Antibody Fv designs against an RNHCP domain-containing protein

The starting design was an antibody Fv modelled with its heavy chain (VH) against an arginine-bearing patch of an RNHCP domain-containing protein from Syntrophomonadaceae, and its light chain (VL) along a neighbouring helical stretch. All structures and binding outcomes here were computed, not measured.

Target sequence: MLKPEGVKLSIQCPACKRSSEEYSWTMKTAAMFSIGEDTCPGVLQVMLATLDGEGEYFDGYRMVCPRCHNGVNFDEIQLPAEEEIRAYAEAAGEEYRNLWL

Starting design: VH: EVQLQESGPSLVKPSQTLSLTCSVTGDSITSDQWSWIRKFPGNKLEYMGYISYSGSTNYHPSLKSRISITRDTSKNQYYLQLNSVTTEDTATYYCARGDLDYWGQGTSVTVSS VL: DIVLTQSPATLSVTPGDSVSLSCRASQSVKMLLHWYQQKSHESPRLLIKYASSSESGIPSRFSGSGSGTDFTLSINSVETEDFGMYFCQQDLDGLDTFGGGTKLEIK

Modelled complex:
């Protein structure tokens, strides 16, 4: 089961100002940008890397808003609180945290 | 709760323009993408096109010469105009939010002499 | 010009049967394939997004699978309320297209 159950993490789109759950951002983004098997990291993984001081591995990461369909650079989003991200990551589990699509 | 409601004539004569209104409550039309879909007799669905949050439009290729989707942000409404209709445009017309997660109730339009 | 072909066109079953509905795309739509249910005199209802993600409030007997060109909607133990039309829809290229639908009806 891929989608994290019972937990949500919301990300606000800087263009349309609507919030969507991280899963929806990951699914839409991967559908638009993955060029093959396991070539697009999930949004949670990029957030965790940024919190851990390793965000440079994902420099230039672009996302697609699931509501307005606008492309958004990762550095334009307002990150949720670190505590929220880490609690979500723990609840989502290791397989999801390391998701590449 | 987001609600969409179609309105307009139920009968249009061939060669005339079909004009429909979608009234949106519970959401702002400038914050999402908004679509028109129709269902023909025989249960076939056709995605007609959309207006984006920025006001840009995209239309099904078969309709490009006859369709216009516009909006009035002050009324929170968006509109369908379909020119030069024929009996083949007889359908139930729906408005829907961009992810097609909220639909109007649909309005039946018959094109007949 | 992505064409979605649904099969079968009609599926006649007894409540309690388990069924699979097929949707085949003329070219890859990756994971951007969604499933809708439409009962008589109702508007379409979104069931599944992104091939396999169930929407809130959808009974667990509905599940979706597939990627690329071949997709399946499965209904385990069909209930009387499930009869109606089922449509697949893709939105990869910015203009959505629908499949021709599968009618699920009582045997």
């Amino acid at each position: 089961m891929l989608k994290p159950e019972g937990v949500k993490l919301s990300i606000q789109c800087p263009a349309c100002k609507r919030s969507s759950e991280e899963y929806s951002w990951t699914m839409k983004t991967a559908a638009m940008f993955s060029i093959g098997e396991d070539t697009c990291p999930g949004v949670l993984q990029v957030m965790l890397a940024t919190l851990d001081g390793e965000g440079e591995y994902f420099d230039g990461y672009r996302m697609v808003c699931p509501r307005c369909h606008n492309g958004v650079n990762f550095d334009e989003i307002q990150l949720p609180a670190e505590e929220e991200i880490r609690a979500y990551a723990e609840a989502a589990g290791e397989e999801y945290r390391n998701l590449w699509l | 709760e987001v609600q969409l409601q179609e309105s307009g004539p139920s009968l249009v004569k061939p060669s005339q323009t079909l004009s429909l209104t979608c009234s949106v409550t519970g959401d702002s039309i400038t914050s999402d993408q908004w679509s028109w879909i129709r269902k023909f007799p025989g249960n076939k669905l056709e995605y007609m096109g959309y207006i984006s949050y920025s006001g840009s439009t995209n239309y099904h290729p078969s309709l490009k010469s006859r369709i216009s989707i516009t909006r009035d942000t002050s009324k929170n409404q968006y509109y369908l105009q379909l020119n030069s209709v024929t009996t083949e445009d007889t359908a139930t017309y729906y408005c829907a939010r961009g992810d097609l997660d909220y639909w109007g109730q649909g309005t039946s339009v018959t094109v007949s002499s | 010009d992505i064409v979605l072909t649904q099969s079968p066109a009609t599926l006649s079953v007894t409540p309690g049967d388990s069924v699979s509905l097929s949707c085949r795309a003329s070219q890859s739509v990756k994971m951007l394939l969604h499933w809708y249910q439409q009962k008589s005199h109702e508007s379409p209802r979104l069931l599944i997004k992104y091939a396999s993600s169930s929407e809130s409030g959808i009974p667990s007997r509905f599940s979706g699978s597939g990627s690329g060109t071949d997709f399946t909607l499965s209904i385990n133990s069909v209930e009387t309320e499930d009869f109606g039309m089922y449509f697949c829809q893709q939105d990869l290229d910015g203009l959505d297209t629908f499949g021709g639908g599968t009618k699920l009806e009582i045997k």

Numbering is sequential along each chain. Binder residues carry VH or VL, and all others belong to the target. In CDR-H1, VH D27 formed a salt bridge with R18, VH S31 lay against the same arginine, VH D32 paired with R67, and VH Q33 rested on H69. VH Y53 covered C68 and N70, while VH R97 sat near the like charge of R67. VL K30 and VL L32 met A31, with the lysine also hydrogen bonding to the S34 backbone. VL Y50 lay against M27, and VL S53 against Y23.

Round 1 combined VH Q33P with VL Y50R, and predicted binding was weaker. The original side chains had rested on H69 and M27, but the variant could not be placed reliably. Proline restricts a loop's backbone, and arginine puts a charge where an aromatic ring met methionine, so either could have been responsible. The start remained the working design.

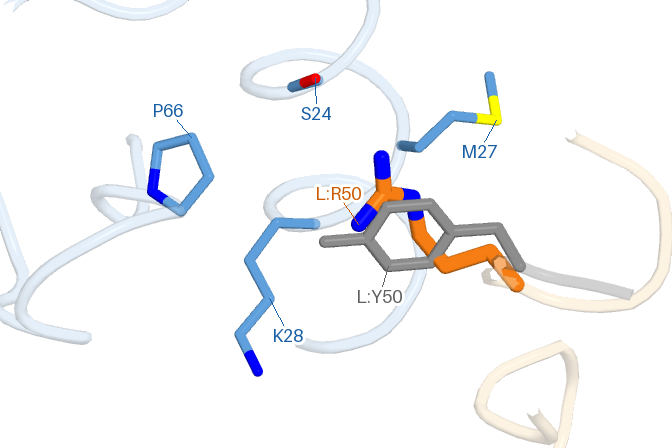
VL Y50R, overlaid on the earlier pose near target S24, M27, K28 and P66, with the old side chain gray, the new one orange and target residues blue. Each close-up shows one of several predicted models, with close polar atoms joined by dashes; only those that persist from model to model count as bonds in the text.

Round 2 tried VL K30H alone, with a negative predicted effect. The lysine had touched A31 and reached the S34 backbone. The shorter histidine may have lacked that reach in this setting, though the binding mode was too uncertain to tell. The mutation was set aside.

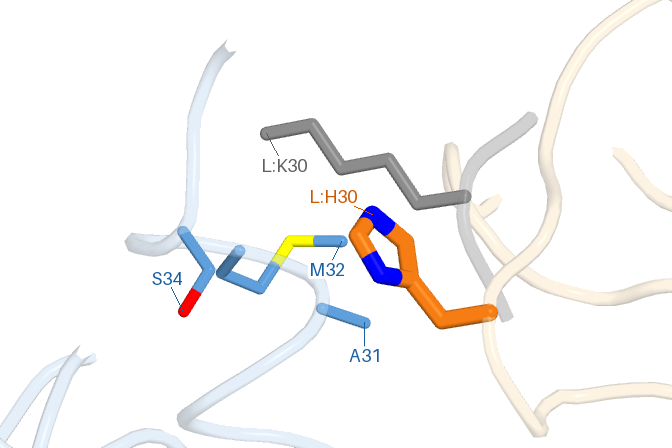
VL K30H beside target A31, M32 and S34.

VL L32Y, in round 3, weakened predicted binding and was dropped. Leucine had made a nonpolar contact with A31, whereas the tyrosine variant had no dependable placement. A large ring may not fit so close to the helix.

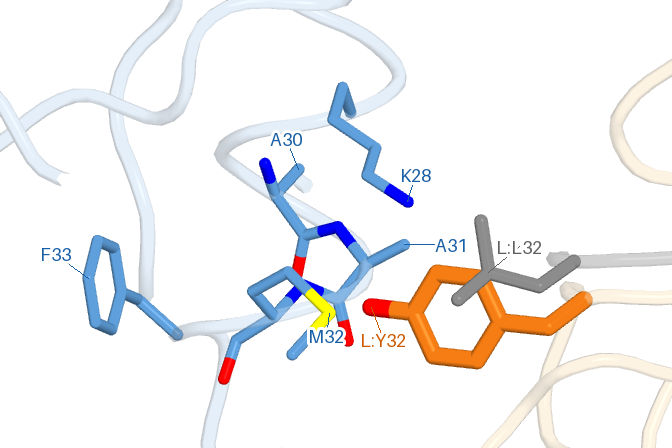
VL L32Y, overlaid on the earlier pose near target K28, A30, A31 and M32.

Round 4 made VH D32Q, and the predicted effect was negative. Aspartate had formed a salt bridge with R67, which neutral glutamine cannot do. The model found no convincing arrangement for the variant, suggesting that the charge helped anchor the loop. The aspartate stayed.

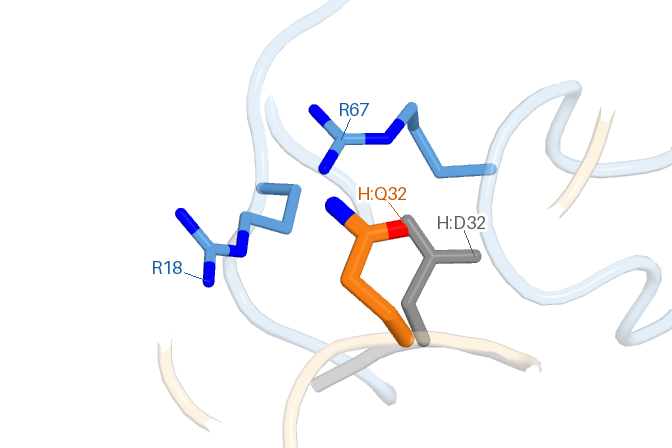
VH D32Q, overlaid on the earlier pose near target R18 and R67.

With VH Q33R in round 5, predicted binding was stronger. Glutamine had simply rested on H69. Arginine lay along both R67 and H69, hydrogen bonding to the backbone of the former and to the histidine itself. Its length and hydrogen-bond donors probably suited this spot despite the positive charge nearby. VH S31 also gained a hydrogen bond to the C16 backbone, VH D32 settled against R67, and VH Y53 reached A15. This became the working design.

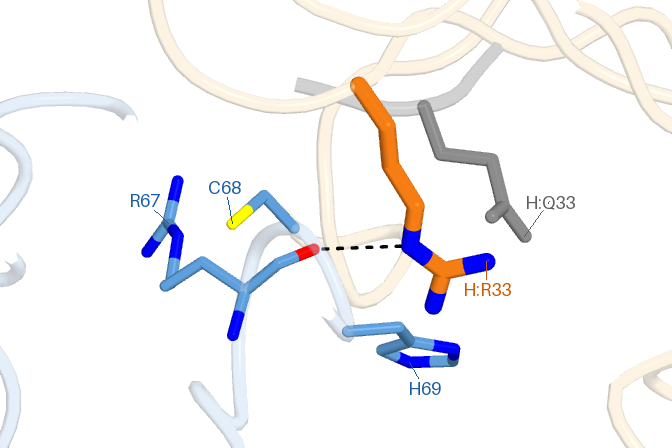
VH Q33R with target R67, C68 and H69.

Round 6 paired VH D101V with VL S53W and left predicted binding about the same. In the working design, the aspartate formed a salt bridge with R67 and the serine hydrogen bonded to K3. Valine made no lasting contact, while tryptophan spread over K3, E21 and Y23. A gain may have offset a loss, or neither may have mattered much. Neither was kept.

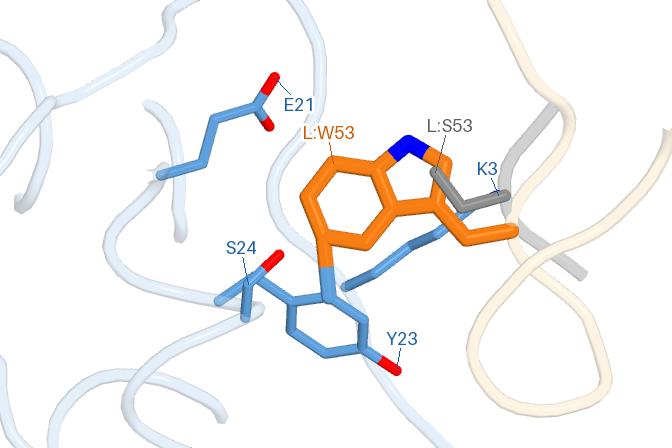
VL S53W with target K3, E21, Y23 and S24.

In round 7, VL S53G had an essentially neutral predicted effect. Glycine gave up the hydrogen bond to K3 and only brushed that residue, while VL Y50 gained a backbone hydrogen bond to Y23. The serine's bond therefore seemed dispensable, but the working design stayed as it was.

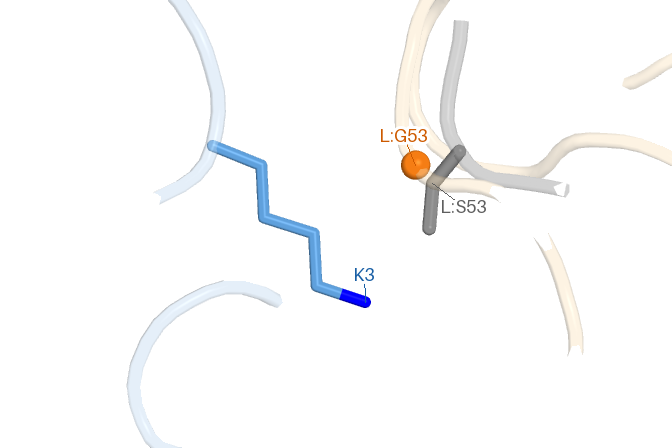
VL S53G beside target K3.

Round 8 introduced VH R33M and VH D99M, and predicted binding was much weaker. The arginine had hydrogen bonded to R67 and H69, and the aspartate had sat at the edge of R67. No reliable complex emerged with the methionines. Removing both charges probably suited this polar patch poorly, although their shares could not be separated. Both mutations were discarded.

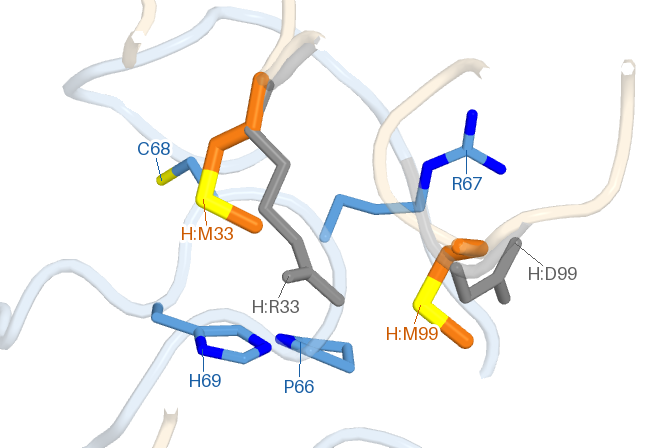
VH R33M and VH D99M, overlaid on the earlier pose near target P66, R67, C68 and H69.

VH R33H followed in round 9, with a negative predicted effect. Histidine lay against C68 and H69 but made none of arginine's hydrogen bonds and no longer reached R67. The bond from VH S31 to C16 and the close fit of VH D32 against R67 also disappeared. This near reversal of round 5 suggested that arginine's reach helped seat the whole loop, and it was retained.

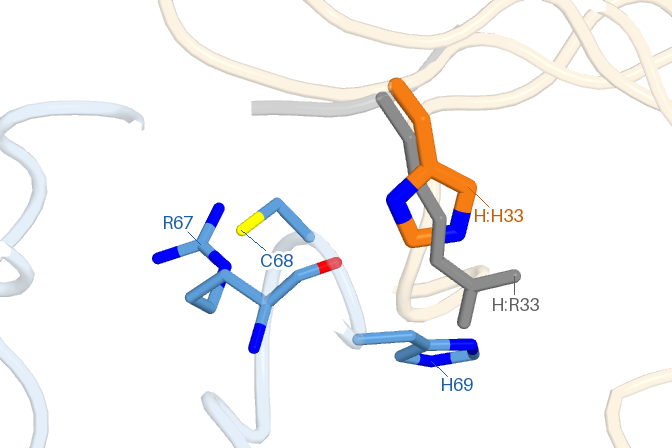
VH R33H with target R67, C68 and H69.

Round 10 combined VH S31V with VL K30H, and predicted binding was stronger. Valine traded serine's hydrogen bond to the C16 backbone for contact with K17 and R18, whose long side chains offer nonpolar surface. The lysine, by then touching only A31, gave way to a histidine that kept this contact and hydrogen bonded to the A31 backbone. Since VL K30H alone had weakened predicted binding in round 2, either its value depended on the changed background or the valine outweighed its cost. Both entered the working design.

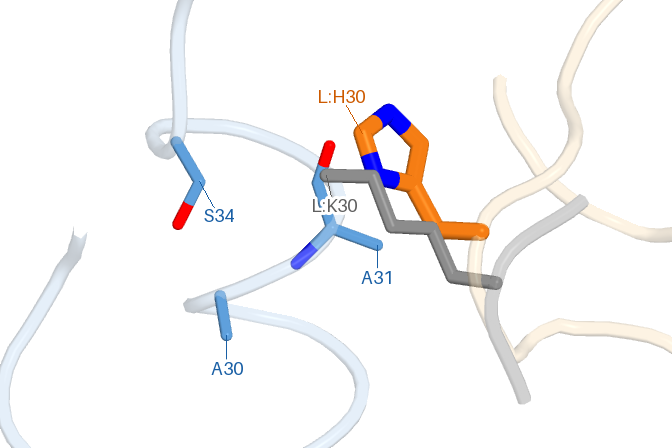
VL K30H with target A30, A31 and S34.

The predicted effect of VH Y53K with VL L32I, in round 11, was strongly negative. Tyrosine had covered A15, C16 and C68, and leucine had fitted against M27, K28 and A31. The variant could not be positioned with any certainty. Lysine lacks a flat face for that largely nonpolar patch, and isoleucine branches closer to the backbone, but neither was tested alone. The pair was rejected.

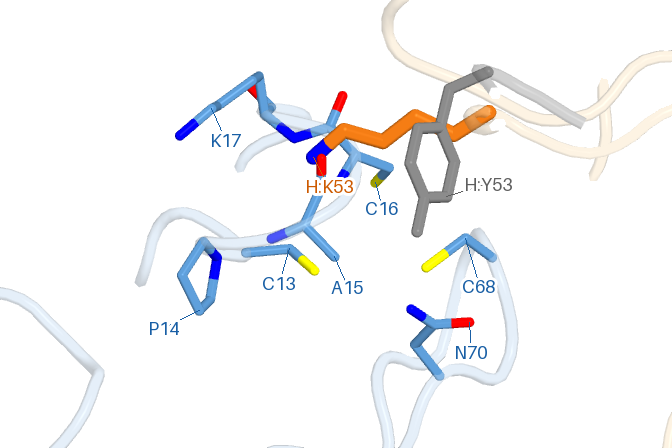
VH Y53K, overlaid on the earlier pose near target A15, C16, C68 and N70.

Round 12 made VH D27E and VH D32Q, giving much weaker predicted binding. VH D27 had paired with R18, and VH D32 by now bridged both R18 and R67. The variant's placement was unresolved. Glutamate keeps the charge at a longer reach, so neutralizing VH D32 was the likelier cause given round 4, though the glutamate may have contributed. Neither was carried forward.

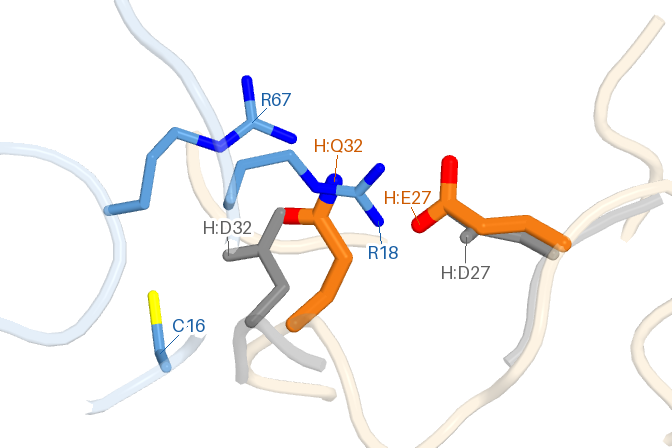
VH D27E and VH D32Q, overlaid on the earlier pose near target C16, R18 and R67.

In round 13, VH D32Q was paired with VL L92W, and the predicted effect was strongly negative. The binder shifted, and glutamine hydrogen bonded to R18 and touched C68 in place of aspartate's salt bridges. Tryptophan kept leucine's contact with A31 and added A30, but lost the backbone hydrogen bond to K28. VH D27 parted from R18, VH V31 moved from K17 and R18 toward C16 and N70, and VH R33 came near the like charge of K28. The new contacts apparently could not replace the lost charge pairs, and the working design stood.

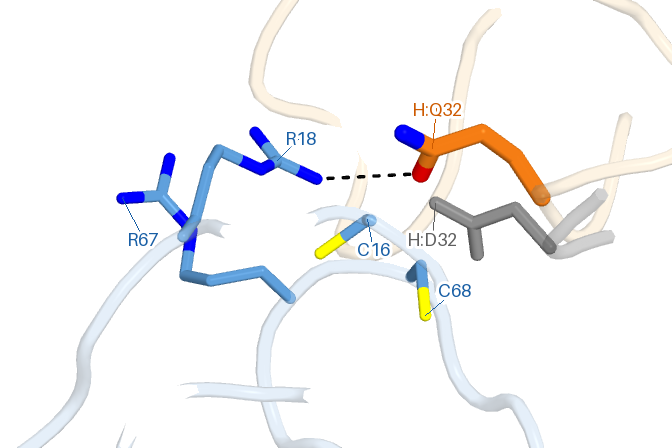
VH D32Q with target C16, R18, R67 and C68, the earlier binder overlaid on the new pose.

VH D27W and VL G94T, in round 14, made predicted binding much weaker. The aspartate had paired with R18 and the glycine had grazed H69, but the variant had no trustworthy placement. A lost salt bridge, tryptophan's bulk or a stiffer CDR-L3 could each have contributed. Both were dropped.

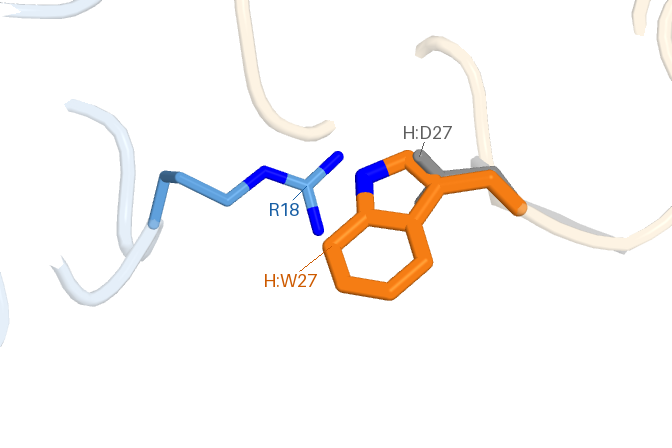
VH D27W, overlaid on the earlier pose near target R18.

Round 15 brought VH S54D and VL L32V, with a positive predicted effect. VH position 54 had no sustained target contact before or after, and valine only skimmed M27, K28 and A31, where leucine had fitted closely. VL Y50 gained contact with K28 and a backbone hydrogen bond to Y23, although VL K49 approached the like charge of R67. The smaller side chain may have let the light chain settle, or the added acid may have complemented the target's basic patch from a distance. The contacts did not decide between these readings, and both mutations were kept.

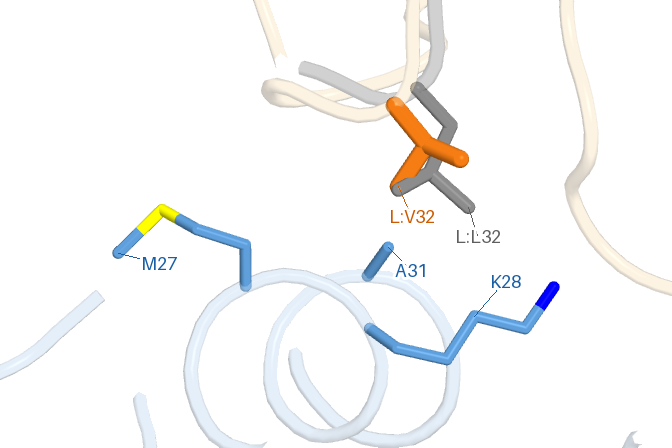
VL L32V with target M27, K28 and A31.

Round 16 combined VH T57S with VL D93T, VL G94I and VL D96F, and predicted binding was stronger. VH position 57 stayed clear of the target. The CDR-L3 positions remained at the fringe of H69, with VL position 93 losing its slight touch on K28. Elsewhere, VH Y53 gained a hydrogen bond to N70, VL H30 reached A30, and VL V32 closed onto A31, while VH R33 lost its hydrogen bonds and its contact with H69. The benefit was perhaps indirect, through loop shape, and no single mutation could be credited. All four joined the working design.

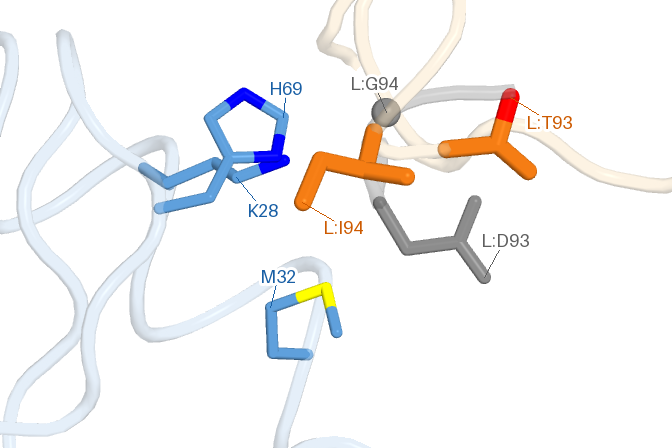
VL D93T and VL G94I with target K28, M32 and H69.

For VL H30I, VL S52T, VL L92F and VL T93K in round 17, predicted binding was much weaker. Histidine had touched A30, A31 and L101, but isoleucine kept only A30. Phenylalanine stayed on A31 without the backbone hydrogen bond to K28. VL position 52 moved from the edge of M1 to that of K3 and Y23, and the new lysine left H69 to skim K28, A31 and M32. VH R33 regained H69, but VH V31 lost K17 and VH D32 lost a backbone hydrogen bond with C16. A looser hold on the helix may have unsettled both chains. The set was discarded.

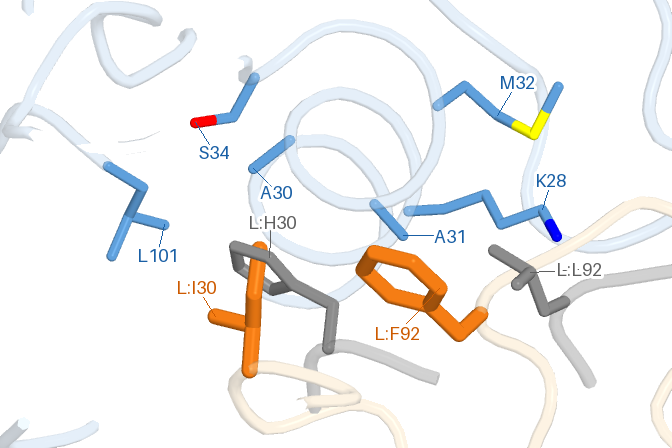
VL H30I and VL L92F with target K28, A30, A31 and L101.

Round 18 tried VL S52G with VL D91I, and the predicted effect was strongly negative. Glycine lost only a marginal touch on M1. Isoleucine preserved the backbone hydrogen bond to K28 but could not make aspartate's bond to H69. VH R33 also left R67 and VL H30 left A30, despite new contacts from VL M31 to M27 and from VL K49 to E21. Losing the polar partner for H69 seemed the likelier cause, though it was not isolated. Neither mutation was kept.

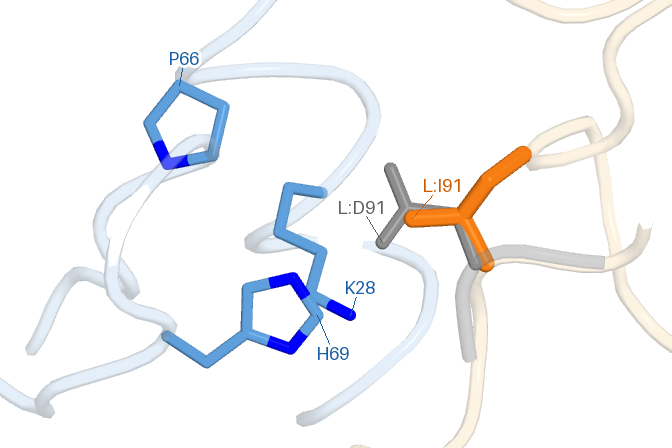
VL D91I with target K28, P66 and H69.

The best design overall came from round 16, with a confidently modelled interface and much stronger predicted binding than the start. It carried S31V, Q33R, S54D and T57S in VH, and K30H, L32V, D93T, G94I and D96F in VL.

Final design: VH: EVQLQESGPSLVKPSQTLSLTCSVTGDSITVDRWSWIRKFPGNKLEYMGYISYDGSSNYHPSLKSRISITRDTSKNQYYLQLNSVTTEDTATYYCARGDLDYWGQGTSVTVSS VL: DIVLTQSPATLSVTPGDSVSLSCRASQSVHMVLHWYQQKSHESPRLLIKYASSSESGIPSRFSGSGSGTDFTLSINSVETEDFGMYFCQQDLTILFTFGGGTKLEIK

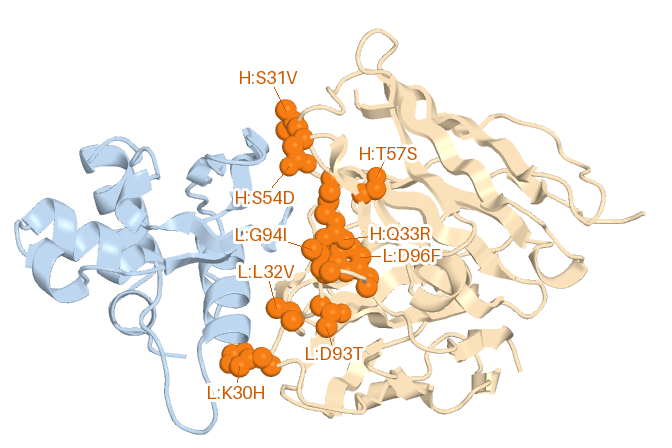
The whole final complex, with the target pale blue, the binder pale orange and side chains that differ from the start as orange spheres.

The predictions favored acidic side chains around R18 and R67. VH D32, which bridged both, had the clearest support, since every variant with glutamine there fared worse. VH D27 paired with R18, and VH D99 and VH D101 with R67, though the last could be replaced without net change alongside VL S53W. Arginine was preferred to glutamine or histidine at VH position 33, even though its hydrogen bonds did not persist. The best design also placed nonpolar VH V31 against K17 and R18, and aromatic VH Y53 over A15, C16 and C68 with a hydrogen bond to N70.

Along the helical stretch, the favored arrangement had VL Y50 on Y23, S24 and M27, and modestly sized VL H30, VL V32 and VL L92 around A31. VL D91 supplied a polar partner for H69, and the backbones of VL D91 and VL L92 bonded to K28. VL position 53 tolerated very different sizes. The predictions argued against neutralizing VH D32 or putting tyrosine at VL position 32. Less certainly, because these changes came with others, they also disfavored removing the acids at VH D27 and VL D91, replacing either interface tyrosine with a basic residue, and placing an aromatic ring at VL position 92.